Engineer: The target is a DUF2241 domain-containing protein from Betaproteobacteria: MSGECDLERLVRHLAPKLHADHYVYCSFADHRLPDGLQPLCTFREAEGLTAIVERTQAESARVPFVFEARLITLTVHSSLEAIGLLATVASKLAAAGIPCNAIAAYHHDHILVPVAQAQQALAVLQRIATGSVHEPSPNTV

The starting minibinder is: SEDEEYDRRVRAGRELYEIIAELQRRGIISAEEAREYRKRLTKVMTRLYREYLRRRAERERREAQ

A model of the two together, with the target as the first chain:
Amino acid sequence: MSGECDLERLVRHLAPKLHADHYVYCSFADHRLPDGLQPLCTFREAEGLTAIVERTQAESARVPFVFEARLITLTVHSSLEAIGLLATVASKLAAAGIPCNAIAAYHHDHILVPVAQAQQALAVLQRIATGSVHEPSPNTV
Amino acid sequence: SEDEEYDRRVRAGRELYEIIAELQRRGIISAEEAREYRKRLTKVMTRLYREYLRRRAERERREAQ
Repeated sequence: MSGECDLERLVRHLAPKLHADHYVYCSFADHRLPDGLQPLCTFREAEGLTAIVERTQAESARVPFVFEARLITLTVHSSLEAIGLLATVASKLAAAGIPCNAIAAYHHDHILVPVAQAQQALAVLQRIATGSVHEPSPNTV
Repeated sequence: SEDEEYDRRVRAGRELYEIIAELQRRGIISAEEAREYRKRLTKVMTRLYREYLRRRAERERREAQ
């Protein structure tokens, strides 16, 4: 199933889900994933291999990490060809002062937000999904 | 202990990443400078981790004799 492409339908049915686990970001300059890690996501960069892992895994393996985060899945099934969904989400979070670290995966878009702002982020996204958006006050995007 | 010392060094590295971010945000260093400093710090942190793993593996082998 290719997923939904209509921006209005995507936003209306966003259905964000906040996951209980905490995640952290690691980077390995030698581009080698330590044995036994099962990352949520990896991405090969020039500076090293990025790995986003559950905090408990990183702590158990004693891997250096930064940026403790919570994961929010946008449970609407969006098409990889959809235009504007992540831009809309990132703009609303930016207006609330919340960093938005997005992963556009095969079936869904996901975002990682700071632990301290996770409930605030969920509330912002829930207001979008229910059609209760902020009064027009577009300060920054 | 070796574990405690390693943990202390990892915490220091994490604080250094935050300092670099703050210096960039305040305009004290450029985006290019911040990127280079983070790259160098990441190399140090990776080396620190690999040395820790090596020492831990050696310790475990001795204890298993």

Analyst: All structures and binding changes here are computed predictions, not experimental observations.

Engineer: What does R50H do? The binder's R50 forms a salt bridge with target D30 and hydrogen-bonds to the backbone of target R32, close to that residue's positive charge.

Analyst: Predicted binding is about unchanged, so the start remains the running best. Histidine hydrogen-bonds to D30, while some nearby packing on target F28 and A29 disappears. Less charge repulsion may offset the losses.

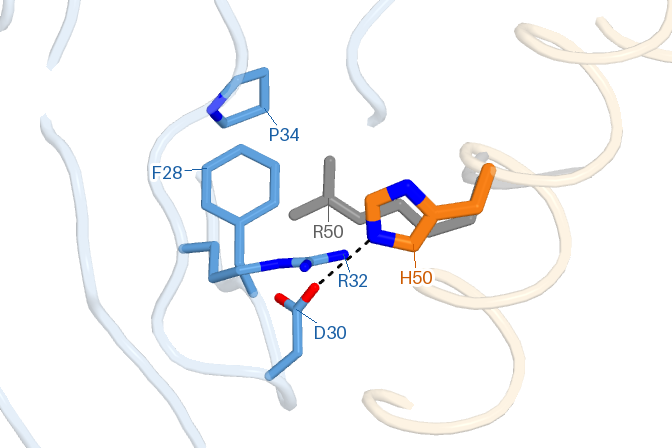
R50H is shown with the old side chain in gray, the new one in orange, and target F28, D30, R32 and P34 in blue. These views use one predicted model apiece and draw its polar contacts as dashes; only those that persist from model to model count as bonds in the text.

Engineer: And Y17Q+K43A+Y52R? On the target, these residues respectively rest against V66, graze A29, and both pack against and hydrogen-bond to R62.

Analyst: This mutant is a far poorer predicted binder. It has no reliable bound structure, and the blame can't be divided among the three mutations.

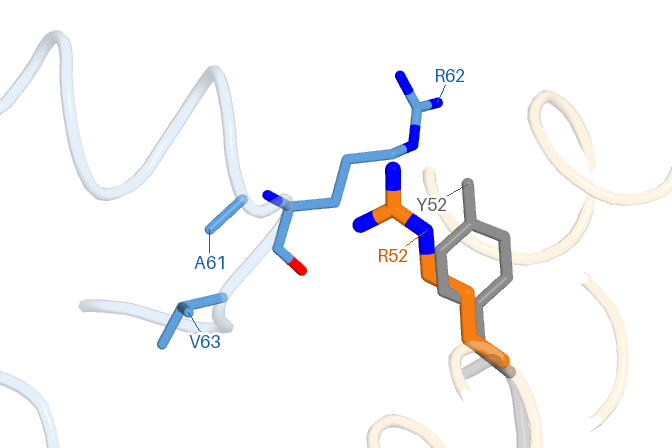
Y52R is laid onto the earlier design's pose beside target A61, R62 and V63.

Engineer: What about Y49H? The tyrosine nestles among target F28, P34, R62, V63 and P64, and hydrogen-bonds to the A61 backbone.

Analyst: The predicted effect is strongly negative, and the binder's placement becomes uncertain. Histidine is smaller and more polar, so it probably fills this largely hydrophobic pocket poorly.

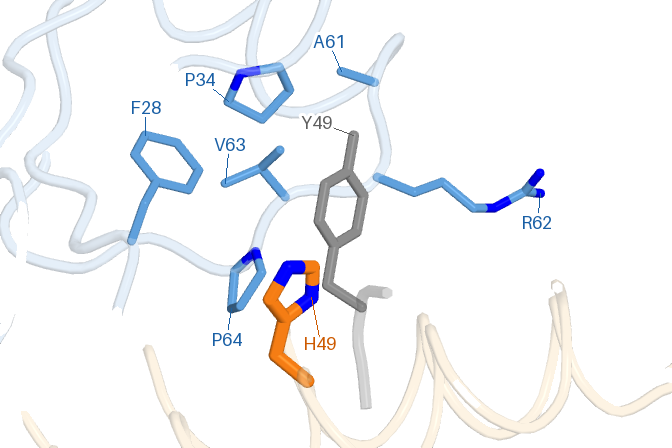
Y49H appears among target F28, P34, A61, R62, V63 and P64.

Engineer: R50G removes the side chain that reaches target D30 and R32. How does it fare?

Analyst: It is predicted to be harmless, but brings no gain and isn't kept. Glycine makes no lasting contact. The binder loses packing on target F28 and gains some on A61 and V66, so the arginine seems dispensable here.

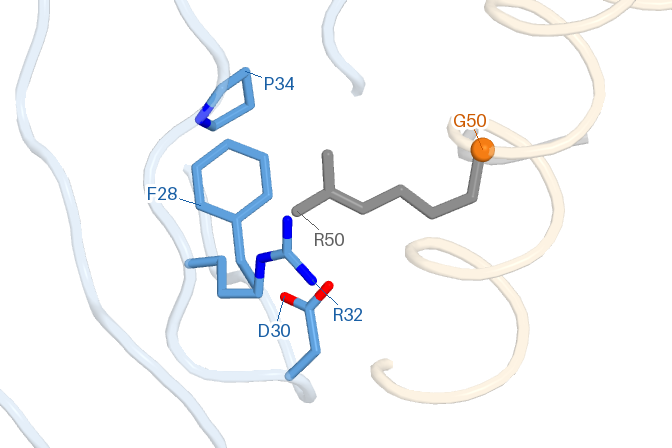
R50G is shown near target F28, D30, R32 and P34.

Engineer: What happens with D3L, in the first helix? The aspartate lies against target R62 and shares a backbone hydrogen bond with it.

Analyst: The mutant is predicted to bind more tightly and becomes the running best. Leucine keeps the packing without the hydrogen bond. Arginine has a hydrocarbon stem below its charged tip, which may suit a nonpolar neighbour.

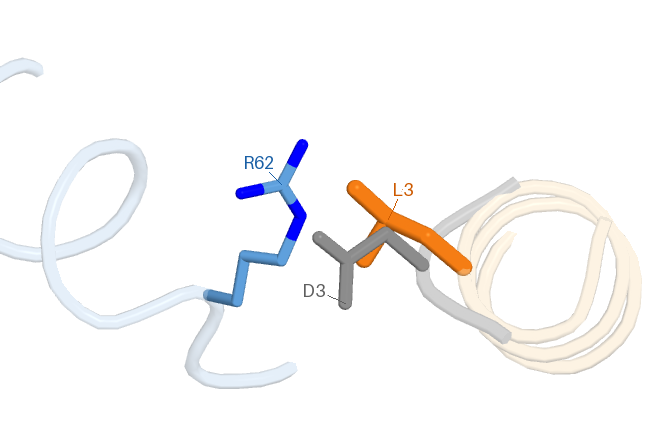
D3L sits beside target R62.

Engineer: On that background, what does L3F+D7Y+R50N do? Binder L3 touches target R62, binder D7 pairs with its charge, and binder R50 engages target D30 and R32.

Analyst: It is predicted to diminish binding sharply, leaving no dependable model of the complex. Removing two salt bridges while adding two rings near R62 may be too much, though no single cause is isolated.

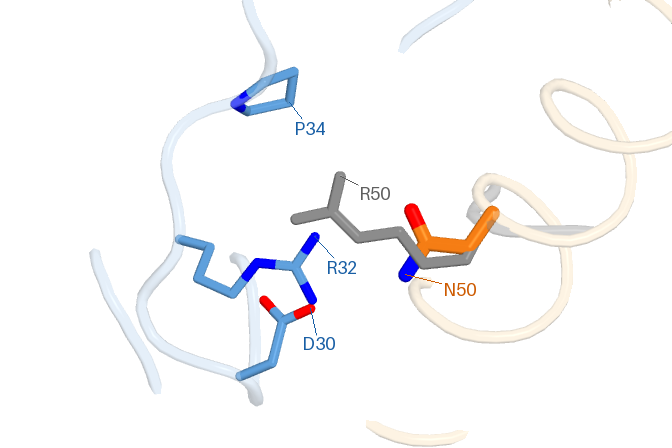
R50N is overlaid on the earlier design's pose near target D30, R32 and P34.

Engineer: And R14F? This first-helix arginine hydrogen-bonds to the backbone of target F65 and leans on V66.

Analyst: The mutant is predicted to bind far more weakly, with no clear docking position. Phenylalanine's side chain cannot donate a hydrogen bond, so it may leave that stretch of target backbone without a partner.

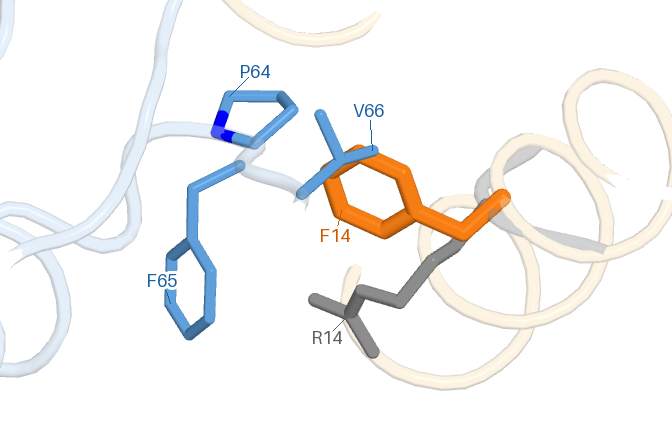
R14F is placed on the earlier design's pose next to target P64, F65 and V66.

Engineer: How about T46N, in the second helix? The threonine packs against target F28 and A29 and hydrogen-bonds to the A29 backbone.

Analyst: It is predicted to be very harmful. Asparagine bonds to the backbones of target S27 and A29, but the threonine's packing goes. Binder R14 also loses its bond to target F65, and packing on target S27 and E47 is lost elsewhere. The extra hydrogen bond apparently can't pay for a poorer fit.

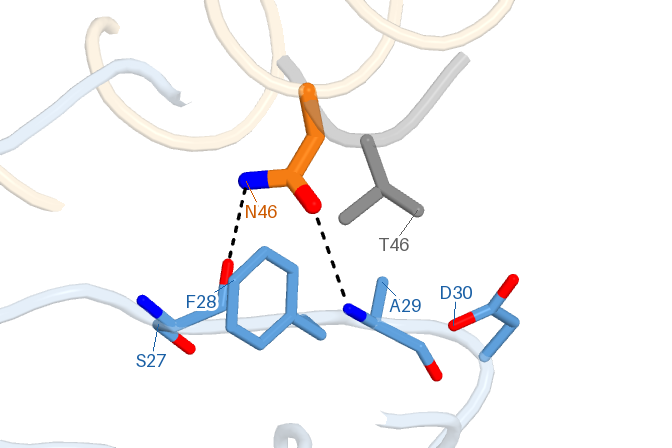
T46N is shown against target S27, F28, A29 and D30.

Engineer: One helical turn away, binder T42 touches target S27 and A29. What does T42I give?

Analyst: A better predicted binder, so T42I joins D3L in the running best. Isoleucine touches the same residues, while binder R35 stops packing against target E47. The contacts don't explain the gain, though a larger nonpolar side chain may bury more surface.

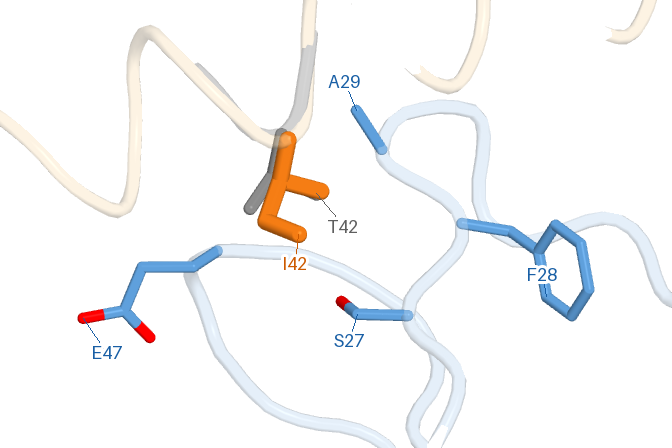
T42I appears with target S27, F28, A29 and E47.

Engineer: What of Y17M+I42V+R50Y? The old residues meet the target at V66, at S27 and A29, and at D30 and R32, respectively.

Analyst: The predicted effect is negative. The binder shifts: methionine only brushes target F65 and V66, valine moves to V66, and tyrosine hydrogen-bonds to D30 and the A29 backbone. Binder V10 and R14 lose their hold on target P64 and F65, which may outweigh the new bonds.

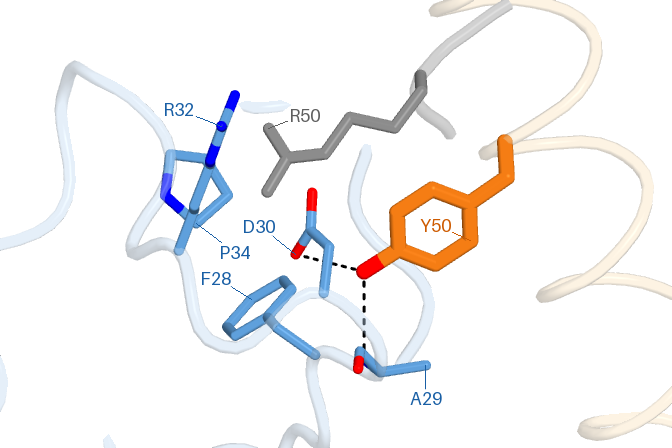
R50Y is drawn with target F28, A29, D30, R32 and P34.

Engineer: And Y17M alone, replacing the ring that rests on target V66?

Analyst: That is also predicted to bind more weakly than the running best. Methionine still reaches V66, so the contacts offer no clear reason. Perhaps a broad, rigid ring covers the valine better.

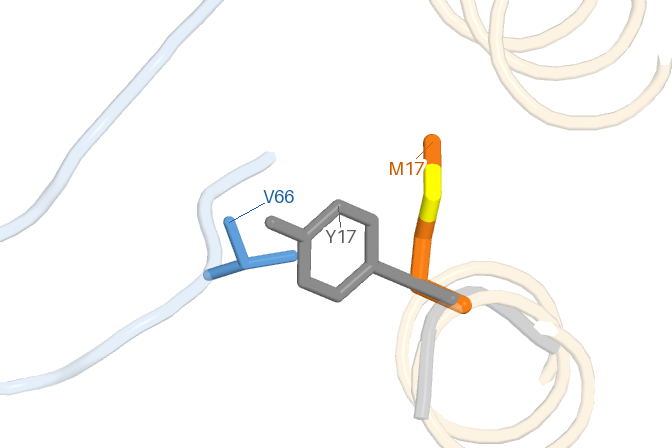
Y17M is shown next to target V66.

Engineer: What does Y17I+R35M+R50Q do? It replaces that same ring, an arginine salt-bridged to target E47, and the arginine at target D30 and R32.

Analyst: It is predicted to diminish binding greatly, and no trustworthy complex emerges. Binder position 50 tolerates histidine and glycine in the starting design, so suspicion falls more on the other two mutations, without proof.

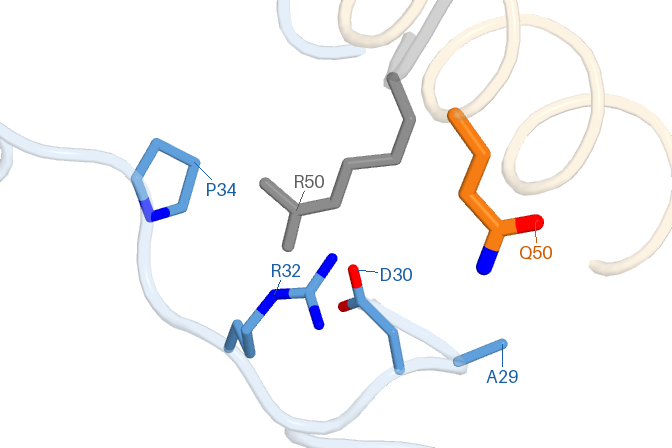
R50Q appears near target A29, D30, R32 and P34.

Engineer: How does T46N behave with T42I in place? Here the threonine touches target F28, A29 and D30, and still bonds to the A29 backbone.

Analyst: Again the predicted effect is strongly negative. Asparagine makes the same backbone bonds as before, but binder I42 and K43 come away from target A29, and binder R14 loses its bond to target F65. This spot seems to need threonine's compact mix of hydroxyl and methyl groups.

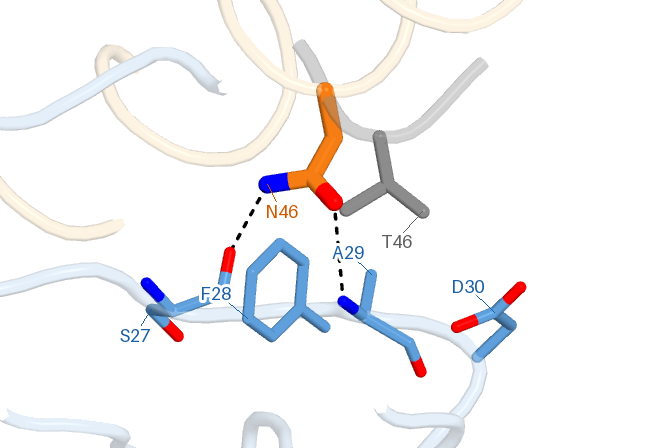
T46N is drawn beside target S27, F28, A29 and D30.

Engineer: What about L48I+Y49M+R50W? The leucine has no persistent target contact. The tyrosine packs among target P34, R62, V63 and P64 and bonds to the A61 backbone, and the arginine meets D30 and R32.

Analyst: Together they are predicted to boost binding, and all three enter the running best. Isoleucine stays off the target. Methionine fits among target F28, P34, V63 and P64, while tryptophan hydrogen-bonds to D30 and lies against R32 and P34.

Binder R56 gains a bond to the target's S60 backbone, albeit near the like charge of R62. Binder D7 loses its salt bridge, and binder T46 some packing. Better nonpolar coverage and less repulsion from target R32 may explain the gain, but no one mutation can take the credit.

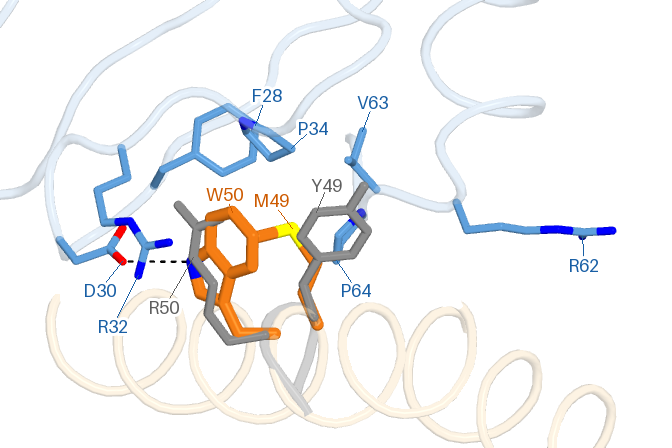
Y49M and R50W are shown among target F28, D30, R32, P34, R62, V63 and P64.

Engineer: And R14Q? The arginine now both touches target F65 and hydrogen-bonds to its backbone.

Analyst: This is a poorer predicted binder. Glutamine keeps the hydrogen bond but loses the packing, which suggests that arginine's long side chain matters as well as its ability to donate a bond.

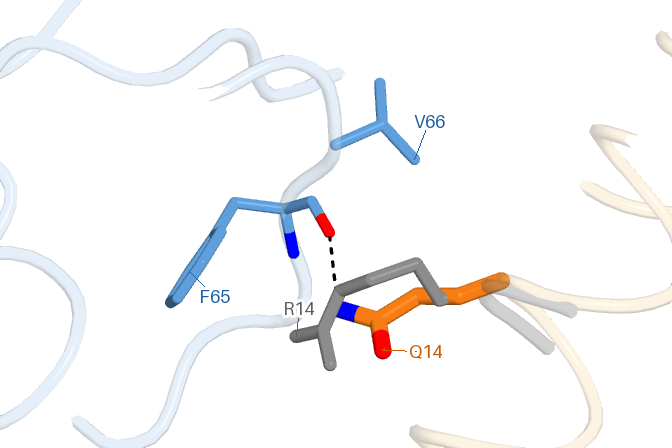
R14Q sits beside target F65 and V66.

Engineer: How does V10I+R14H+M45S compare? The valine and methionine both contact target P64, and the arginine holds F65.

Analyst: It is predicted to bind much more weakly. Isoleucine stays on P64, but serine hardly reaches it, and histidine touches target V66 instead of F65. Binder D7 regains its salt bridge, which apparently can't make up for the combined losses.

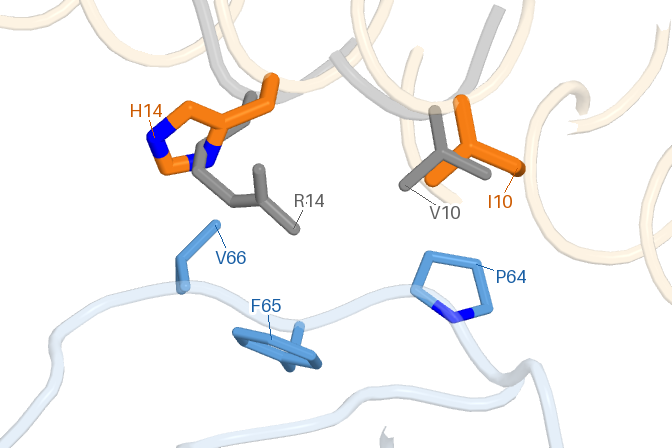
R14H and V10I appear with target P64, F65 and V66.

Engineer: What does L3W do where the leucine lies against target R62?

Analyst: The predicted effect is neutral, so leucine stays. Tryptophan also packs against R62, and binder Y52 regains a hydrogen bond to it. Bulk beyond leucine seems to add little.

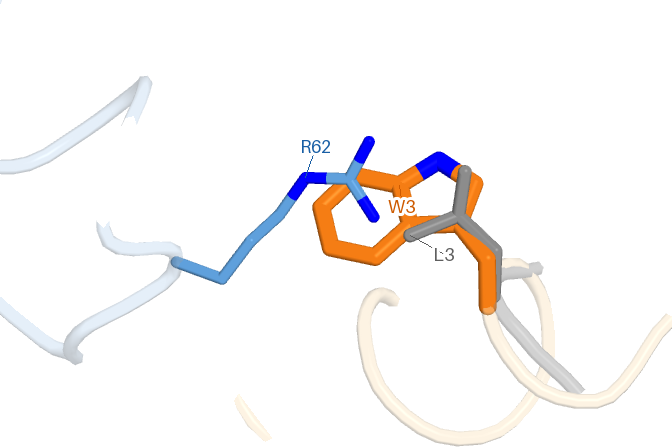
L3W is drawn next to target R62.

Engineer: And M49I? The methionine sits among target F28, P34, V63 and P64.

Analyst: It is predicted to be severely harmful, with no convincing bound arrangement. Hydrophobicity alone seems insufficient: tyrosine and methionine can both extend into this pocket, whereas isoleucine is shorter and branches near the backbone.

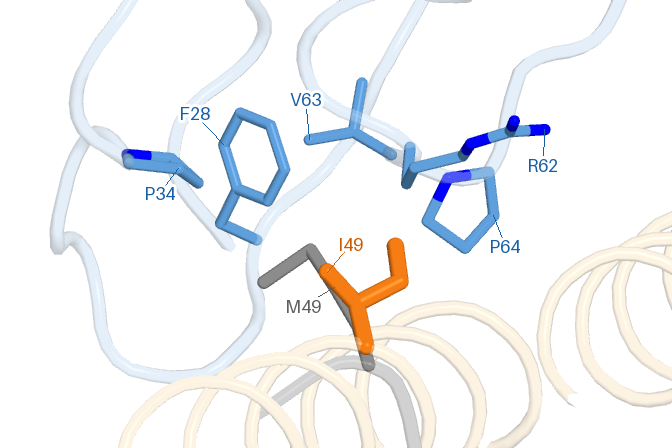
M49I is laid onto the earlier design's pose among target F28, P34, R62, V63 and P64.

Engineer: What happens with Y52I, where the tyrosine rests against target R62?

Analyst: The mutant is a much poorer predicted binder and can't be placed reliably on the target. A flat aromatic ring probably supports the arginine in a way isoleucine cannot.

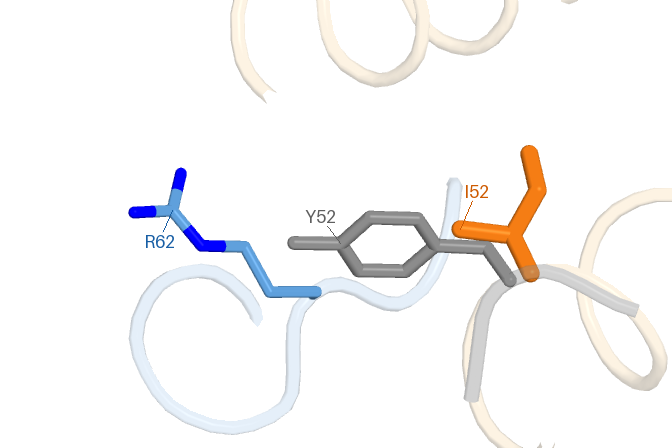
Y52I is overlaid on the earlier design's pose beside target R62.

Engineer: Which design is best overall?

Analyst: The one carrying D3L+T42I+L48I+Y49M+R50W. It is predicted to bind far more tightly than the start, with a confidently modelled interface. Its sequence is: SELEEYDRRVRAGRELYEIIAELQRRGIISAEEAREYRKRLIKVMTRIMWEYLRRRAERERREAQ

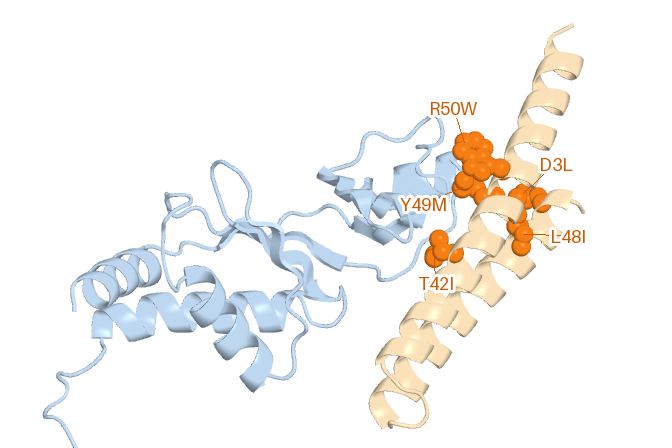
The final complex shows the target in pale blue and the binder in pale orange, with side chains that differ from the start as orange spheres.

Engineer: So what does this target want from a binder?

Analyst: The predictions favor a long, mostly nonpolar side chain at binder position 49, reaching among target F28, P34, V63 and P64. Methionine does best, in the company of binder I48 and W50, although position 50 is fairly tolerant. Along target S27 to A29, they favor isoleucine at 42 and threonine at 46. At target F65 and V66, they favor arginine at 14, for both backbone bonding and packing, and tyrosine at 17.

Around target R62, the preference is for leucine or tryptophan at 3 and tyrosine at 52. Binder Y6 also holds R62, and binder V10 and M45 cover target P64, though none of these three is varied alone.

The predictions disfavor histidine or isoleucine at 49, asparagine at 46, isoleucine at 52, methionine at 17, and phenylalanine or glutamine at 14. Overall, they favor close packing combined with hydrogen bonds to the target's backbone, and argue against giving up that packing for an extra polar contact.